# Questioning a Nanobody, One Mutant at a Time

The target is a BlaI/MecI/CopY family transcriptional regulator.

Target sequence: MKKKQSLTPLGETELEVLQHVWALGQATVADVHDRILRERKVAYTTIMTVMKNLARKGFLEYERQGNAYVYRPSRPPEEVRYGLLRSLLKKVFRGSPAALVQTLVRNEPLSEEERQAIRTLIDQLDDEPDVSDGGTASPR

Starting nanobody, the first parent sequence: QVQLQESGGGLVQPGGSLRLSCAASGDISRFLSQGWYRQSPGKQRELVATIAGSGSTEHVYSVKGRFTISRENAKNAWYLQMNSLKPEDTGVYYCHAFSGRRGESWGQGTQVTVSS

In silico complex, binder last:
């Protein structure tokens, strides 16, 4: 099994491009550029550079088809979302999950369904061992 | 580390169907996502489909409309229903799970061969 690079924080444009590739399932640089142009101006060469960088970082893979490279996702969307959340937590909230959650729930309107889902998640937290402490041994 | 085991592979004719199963040794409800990858002869392993904790699914272009990922949390299992199989679908299929801080887990793979 080929080992992929660890989760790396992504810039805003990198995430934007990746989301379009996820939505299309596969994409050339032109495909992504055309999608973004519907919302804002951006140079074709900027999108090309971003897609090459995403491939170098292990978030896209590509192959040549005729005169163009066709890119497709190499990682599940939830892996990317988790990496971004970890970066935000570390860089902005000084590693405090409580600070992040407090900012969110005090300042965002939450539906009753969202409130109940959050309560349930918090109530179901358990004391499972931290994977970083060498959790390769199953307690089974 | 939760262990994953695939089953359901085999030899099938073009146009046929197979259902792959991934059995996990522990509770899968805490995973951020489950998925399937495949490795075709002469190619690198590629993502095929994913299902998020929310139930949202994604399928790569080449399998949209033909393959469907699904999950049964109570059985600690997820599945790949493969319909309208083509020779290009031949390869080793791996189940995959992502656990955030705990990293990722892989199955050992099951062979799918689509041949007349």
């Amino acid at each position: 099994m080929k080992k992929k690079q660890s989760l790396t924080p992504l810039g805003e444009t990198e995430l934007e491009v990746l989301q379009h590739v996820w939505a299309l399932g596969q994409a050339t640089v032109a495909d992504v550029h055309d999608r973004i142009l519907r919302e804002r101006k951006v140079a074709y060469t900027t999108i090309m550079t971003v897609m090459k960088n995403l491939a170098r970082k292990g978030f896209l893979e590509y192959e040549r088809q005729g005169n163009a490279y066709v890119y497709r996702p190499s990682r599940p969307p939830e892996e990317v979302r988790y990496g971004l959340l970890r970066s935000l937590l570390k860089k902005v909230f000084r590693g405090s999950p409580a600070a992040l959650v407090q900012t969110l729930v005090r300042n965002e309107p939450l539906s009753e369904e969202e409130r109940q889902a959050i309560r349930t998640l918090i109530d179901q937290l358990d004391d499972e061992p931290d994977v970083s402490d060498g959790g390769t041994a199953s307690p089974r | 580390q939760v262990q994953l085991q695939e089953s359901g592979g085999g030899l099938v004719q073009p146009g046929g169907s197979l259902r792959l199963s991934c059995a996990a040794s522990g509770d899968i409800s805490r995973f951020l996502s489950q998925g399937w990858y495949r490795q075709s002869p002469g190619k690198q392993r590629e993502l095929v489909a994913t299902i998020a904790g929310s139930g949202s699914t994604e399928h790569v272009y080449s399998v949209k409309g033909r393959f469907t990922i699904s999950r049964e949390n109570a059985k600690n299992a997820w599945y790949l229903q493969m319909n309208s199989l083509k020779p290009e679908d031949t390869g080793v299929y791996y189940c995959h799970a992502f656990s955030g801080r705990r990293g990722e887990s892989w199955g050992q793979g099951t062979q799918v061969t689509v041949s007349s």

Structures and outcomes alike are computed by a prediction model, and no experiment has confirmed them. Residues are numbered sequentially along each chain.

## S33→R + E104→Q

Does the S33→R + E104→Q mutant show enhanced affinity over the parent sequence?

Prediction: no, strongly diminished. In the parent, the binder's S33 (CDR1) rests against the target's E78, while its E104 (CDR3) sits uncomfortably near E79, acid beside acid. The mutant gives no reliable pose, so its new contacts can't be read. Arginine's charge should suit E78, so its bulk is the likelier problem, though the two mutations aren't separated. The parent stays.

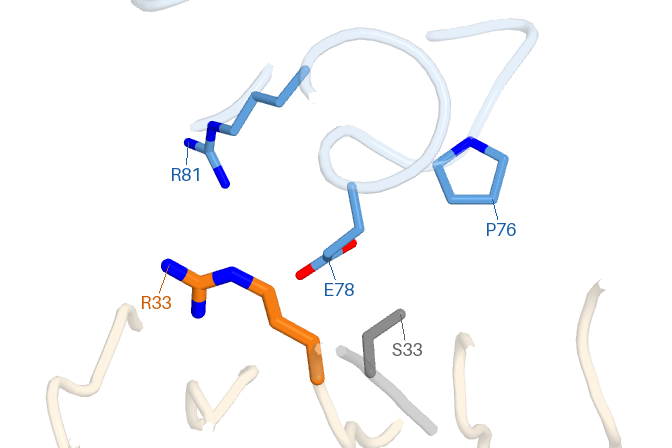
Close-up of S33→R near the target's P76, E78 and R81, with the old side chain gray, the new one orange and the target's residues blue. Throughout, dashed lines are the polar contacts of just the one model drawn; the text goes by what most predictions agree on, which may be fewer bonds.

## F98→R

Is the F98→R mutant a poorer binder of the target than the parent sequence?

Prediction: yes, much poorer. The binder's F98, in CDR3, lies against the target's E78, E79 and Y82. With arginine there, the model finds no trustworthy pose. A positive charge facing two glutamates sounds attractive, so the loss probably reflects the missing aromatic surface. F98 stays.

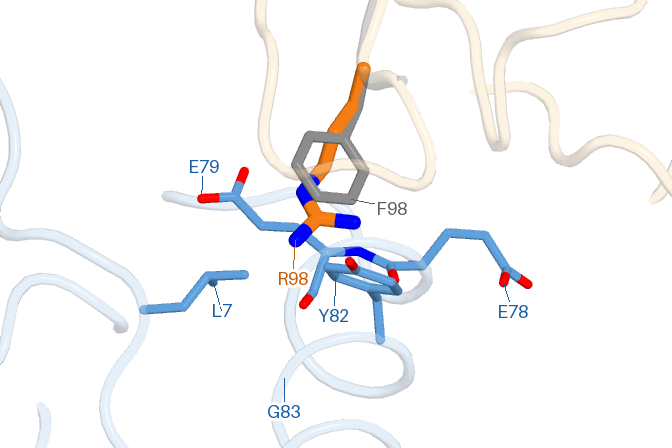
Close-up of F98→R, laid onto the earlier design's pose, near the target's L7, E78, E79, Y82 and G83.

## S54→G + E58→Y

Is the S54→G + E58→Y mutant worth synthesizing if the goal is tighter binding?

Prediction: probably not; binding looks unchanged. Both positions are in CDR2. Residue 54 has no lasting contact before or after. E58 only grazes the target's W22 and P77, whereas Y58 covers W22, P73 and P77 and hydrogen-bonds to the backbone of G25. Meanwhile F98 loses its contact with E78, which may offset the gain. Neither mutation is kept.

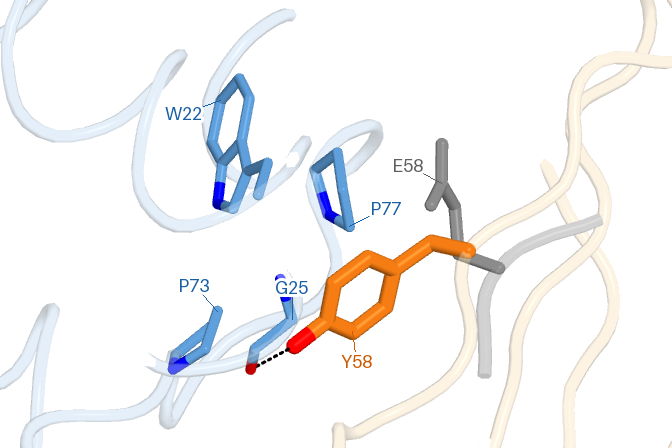
Close-up of E58→Y near the target's W22, G25, P73 and P77.

## F31→Y + S33→F

Report the expected binding outcome of F31→Y + S33→F relative to the parent sequence.

Prediction: likely impaired. Both residues belong to CDR1. F31 has no lasting contact with the target, while S33 touches E78. The mutant's pose is too uncertain to show what replaces this. Phenylalanine is far larger than serine and can't hydrogen-bond through its side chain, so it may suit the spot beside E78 badly, but F31→Y isn't ruled out as a contributor. The parent stays.

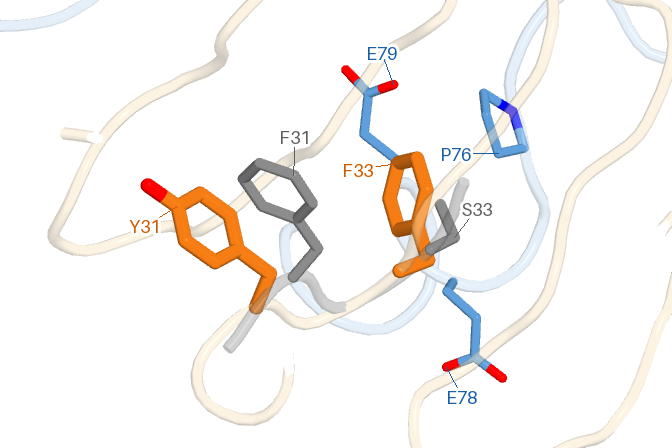
Close-up of S33→F and F31→Y near the target's P76, E78 and E79.

## E58→D

Does the E58→D mutant show enhanced affinity over the parent sequence?

Prediction: yes, enhanced. Yet D58 reaches nothing on the target, and even E58's faint contacts with W22 and P77 disappear. Elsewhere, the binder's framework residue L47 gains contact with the target's R75 and P76, while F98 loses E78. These mixed changes don't clearly explain the gain. D58 joins the parent sequence.

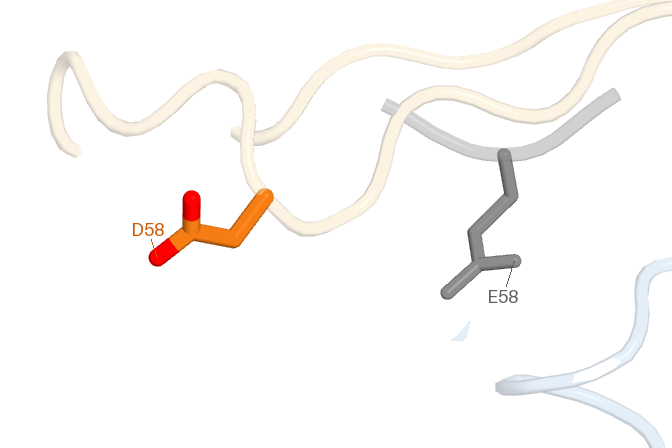
Close-up of E58→D, with the old binder laid onto the new pose and no target residue close enough to be drawn.

## G100→P

Is the G100→P mutant a poorer binder of the target than the parent sequence?

Prediction: yes, much poorer. G100, in CDR3, makes only slight contact with the target's Y82, and the mutant has no dependable pose. Proline is rigid, so it may hold the loop in a shape that doesn't suit this particular parent. G100 stays.

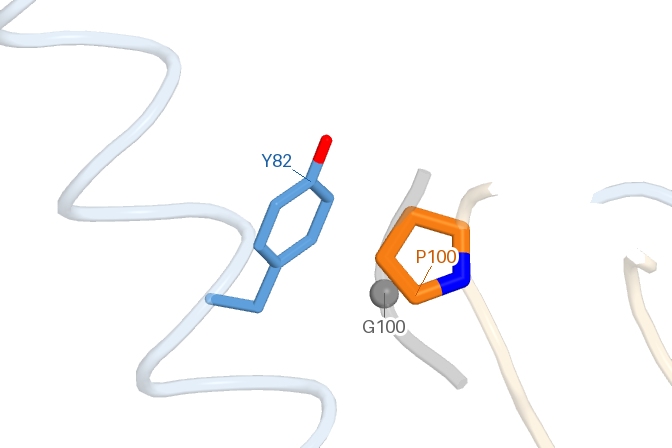
Close-up of G100→P near the target's Y82.

## T50→S

Is the T50→S mutant worth synthesizing if the goal is tighter binding?

Prediction: probably not; binding looks unchanged. T50, in CDR2, sits against the target's P76, and so does S50. L47 also picks up contact with S74, without visible benefit. The two side chains are both small and polar, which probably explains the tie. T50 stays.

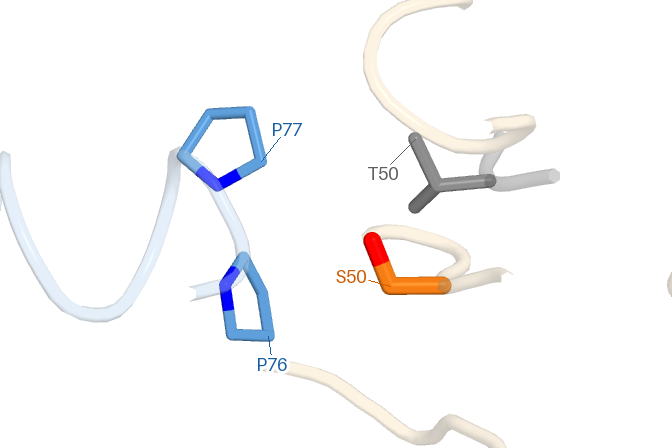
Close-up of T50→S near the target's P76 and P77.

## T57→P + E104→R

Report the expected binding outcome of T57→P + E104→R relative to the parent sequence.

Prediction: likely improved. In CDR3, E104 faces the target's E79 with matching negative charge; R104 forms a salt bridge with E79 instead, despite lying near the positive R75. In CDR2, residue 57 touches nothing before or after. Around them, V60 gains P77 and F98 gains E78, while Y61 loses G25. Turning repulsion into attraction is a plausible reason, but T57→P is never tested alone. P57 and R104 both carry forward.

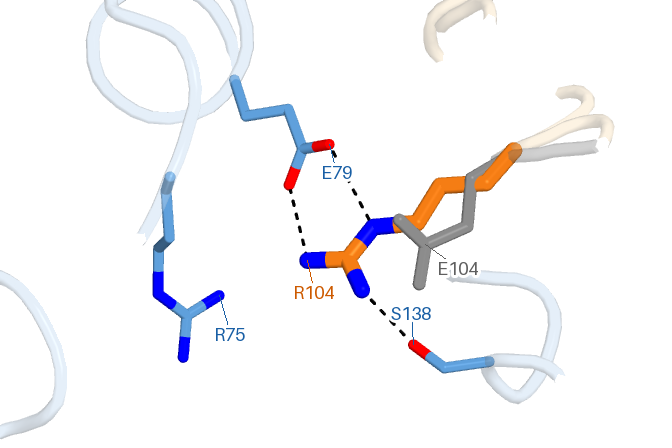
Close-up of E104→R near the target's R75, E79 and S138.

## G55→A + S56→M + G100→P

Does the G55→A + S56→M + G100→P mutant show enhanced affinity over the parent sequence?

Prediction: yes, enhanced. In CDR2, A55 has no target contact, just like G55, but M56 reaches E114 and A117 where S56 reached nothing. In CDR3, P100 rests on Y82, which G100 hardly met. The whole pose shifts: the binder's L32 gains E79, and S33 trades its contact with E78 for a hydrogen bond to E79. The added nonpolar surface may help, though no single mutation earns the credit. Notice that proline at 100 fares badly alone in an earlier parent, so its effect seems to depend on its surroundings. All three mutations carry forward.

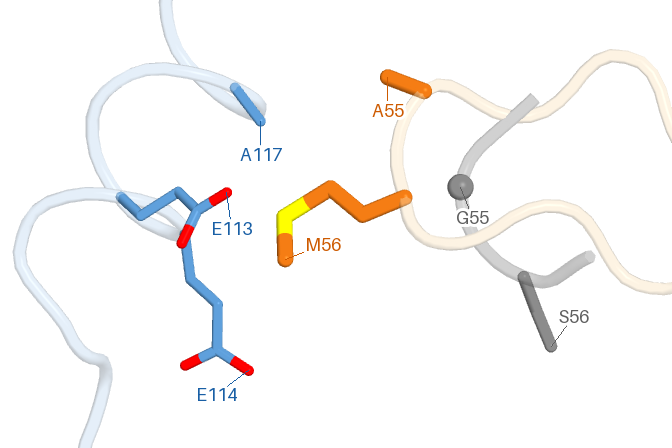
Close-up of S56→M and G55→A, with the old binder laid onto the new pose, near the target's E113, E114 and A117.

## S33→T + F98→K

Is the S33→T + F98→K mutant a poorer binder of the target than the parent sequence?

Prediction: yes, poorer. T33 touches E78 but no longer makes S33's hydrogen bond to E79. K98 still lies against E79, as F98 does, and M56 loses E114. Lysine's charge should suit E79, so the lost aromatic ring and the lost hydrogen bond are the likelier culprits, not separable here. The parent stays.

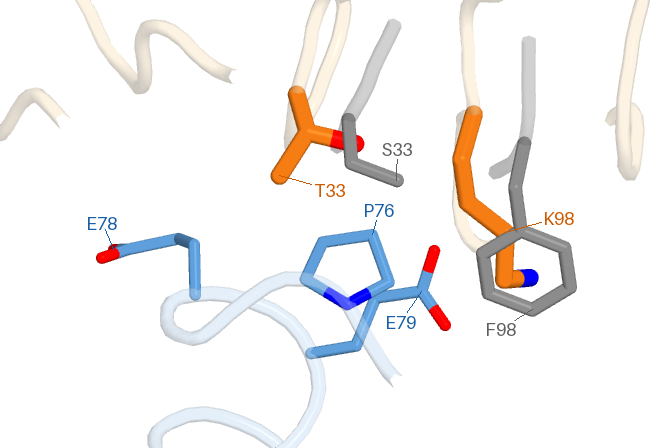
Close-up of S33→T and F98→K near the target's P76, E78 and E79.

## L32→F + R104→L

Is the L32→F + R104→L mutant worth synthesizing if the goal is tighter binding?

Prediction: no, it probably binds much worse. L32, in CDR1, nestles against the target's E78, E79 and Y82, and R104 holds its salt bridge with E79. The mutant's pose can't be trusted. Leucine has no charge to offer E79, which may account for part of the loss; the larger ring at 32 may add to it. The parent stays.

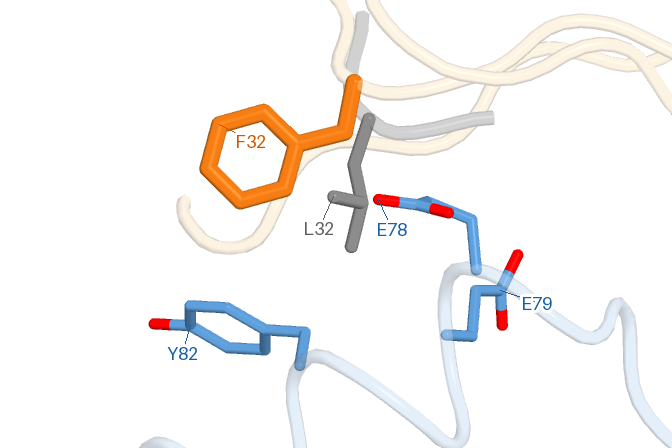
Close-up of L32→F, laid onto the earlier design's pose, near the target's E78, E79 and Y82.

## T50→V + R104→S

Report the expected binding outcome of T50→V + R104→S relative to the parent sequence.

Prediction: likely impaired, and severely. V50 keeps P76 and adds P77, so position 50 loses no contact. S104, however, meets nothing, and both L32 and S33 let go of E79. Uncharged serine can't replace the salt bridge, which makes position 104 the likelier source of trouble. The parent stays.

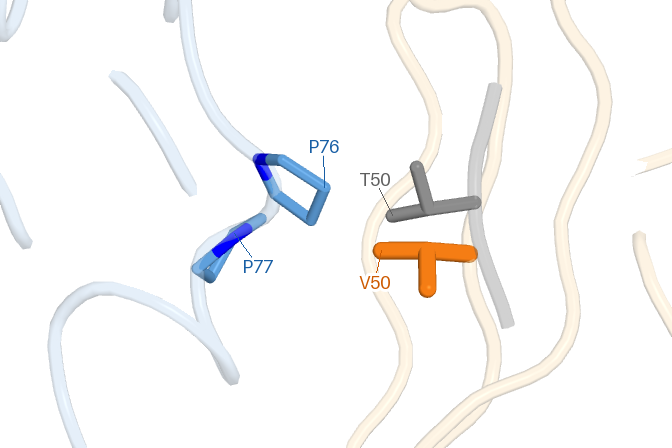
Close-up of T50→V near the target's P76 and P77.

## M56→S + R104→E

Does the M56→S + R104→E mutant show enhanced affinity over the parent sequence?

Prediction: no, strongly diminished. S56 loses E114 and A117, and E104 loses the salt bridge with E79. The pose shifts, and the binder's R30 drops its hydrogen bond to the backbone of Q124. A negative charge at 104 is a poor match for E79, though the loss of methionine may matter too. The parent stays.

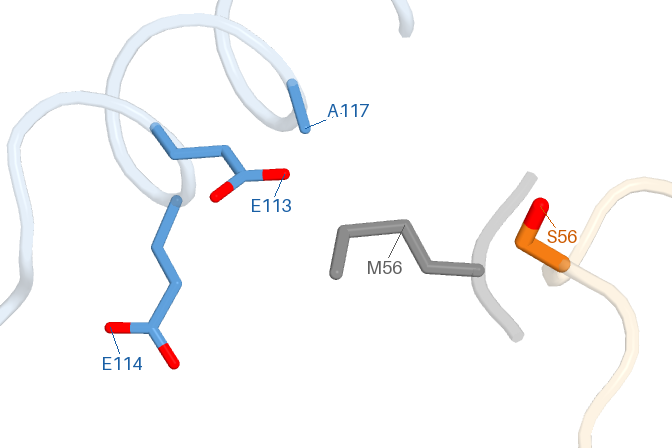
Close-up of M56→S near the target's E113, E114 and A117.

## M56→S + P100→G + R104→E

Is the M56→S + P100→G + R104→E mutant a poorer binder of the target than the parent sequence?

Prediction: yes, poorer, though less drastically than the previous mutant, which differs only in keeping P100. S56 now hydrogen-bonds to E78, G100 just grazes Y82, and E104 again crowds E79 with like charge. L32 loses E78 and E79. Rigid proline may therefore be a burden when serine and glutamate occupy 56 and 104. The parent stays.

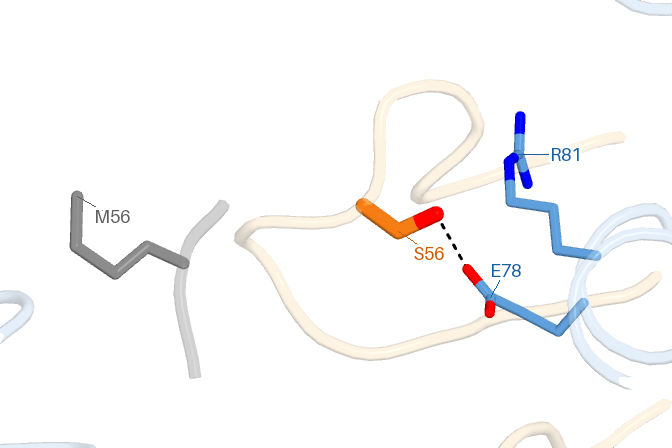
Close-up of M56→S, with the old binder laid onto the new pose, near the target's E78 and R81.

## L32→W + S33→T + T50→V

Is the L32→W + S33→T + T50→V mutant worth synthesizing if the goal is tighter binding?

Prediction: no, it probably binds much worse. The parent's L32 touches E78, E79 and Y82, S33 hydrogen-bonds to E79, and T50 meets P76; the mutant yields no reliable pose to compare. Tryptophan's bulk in leucine's place is a reasonable suspect, but the three mutations can't be told apart. The parent stays.

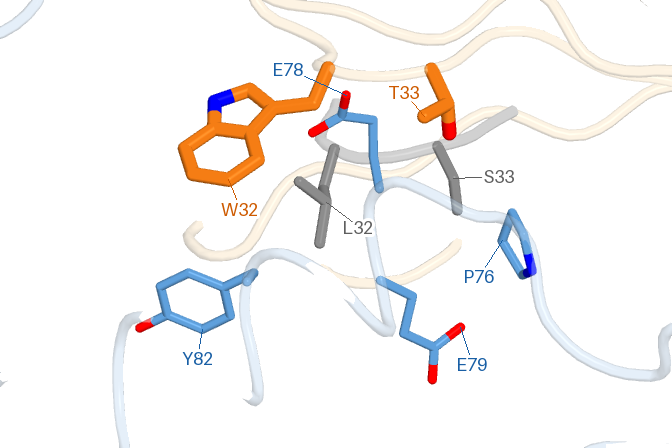
Close-up of L32→W and S33→T near the target's P76, E78, E79 and Y82.

## The Final Design

The last parent sequence is the overall best, predicted to bind far better than the start. It carries G55→A, S56→M, T57→P, E58→D, G100→P and E104→R.

Final sequence: QVQLQESGGGLVQPGGSLRLSCAASGDISRFLSQGWYRQSPGKQRELVATIAGSAMPDHVYSVKGRFTISRENAKNAWYLQMNSLKPEDTGVYYCHAFSPRRGRSWGQGTQVTVSS

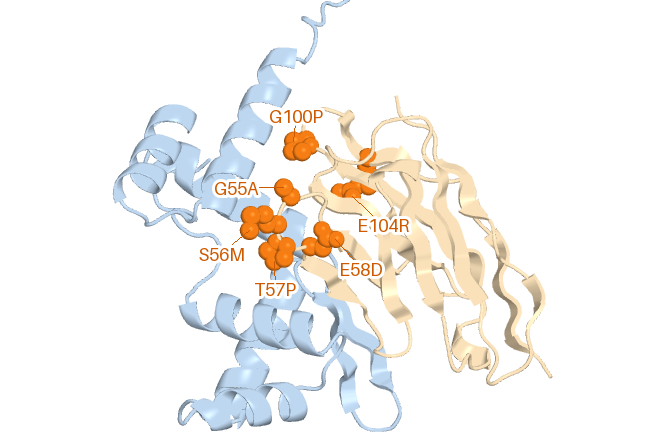
The whole final complex, with the target pale blue, the binder pale orange and the side chains that differ from the start shown as orange spheres.

## What Does This Target Want from a Binder?

The predictions favor a binder that answers the target's acidic E78 and E79 without giving up nonpolar contact. Position 104 wants a positive charge: arginine pairs with E79, and every mutant that removes it does worse, always in company with other mutations. Position 98 wants an aromatic; arginine alone fails badly there, and lysine does no better than join a losing pair.

Position 32 favors leucine over larger rings, and 33 favors small serine, though only combinations test them. Position 50 tolerates threonine or serine against P76; valine appears only in losing combinations, so its own effect is open. At 56, methionine reaches E114 and A117 and looks useful, but is never isolated. At 58, aspartate is favored over glutamate for reasons the contacts don't reveal.

Proline at 100 is conditional: it appears in the best design beside M56 and R104, and fares badly with serine and glutamate at those positions. What to avoid, then, is acid facing E79, bulk at 32 or 33, charge in place of F98, and the assumption that a mutation keeps its effect when its neighbors change.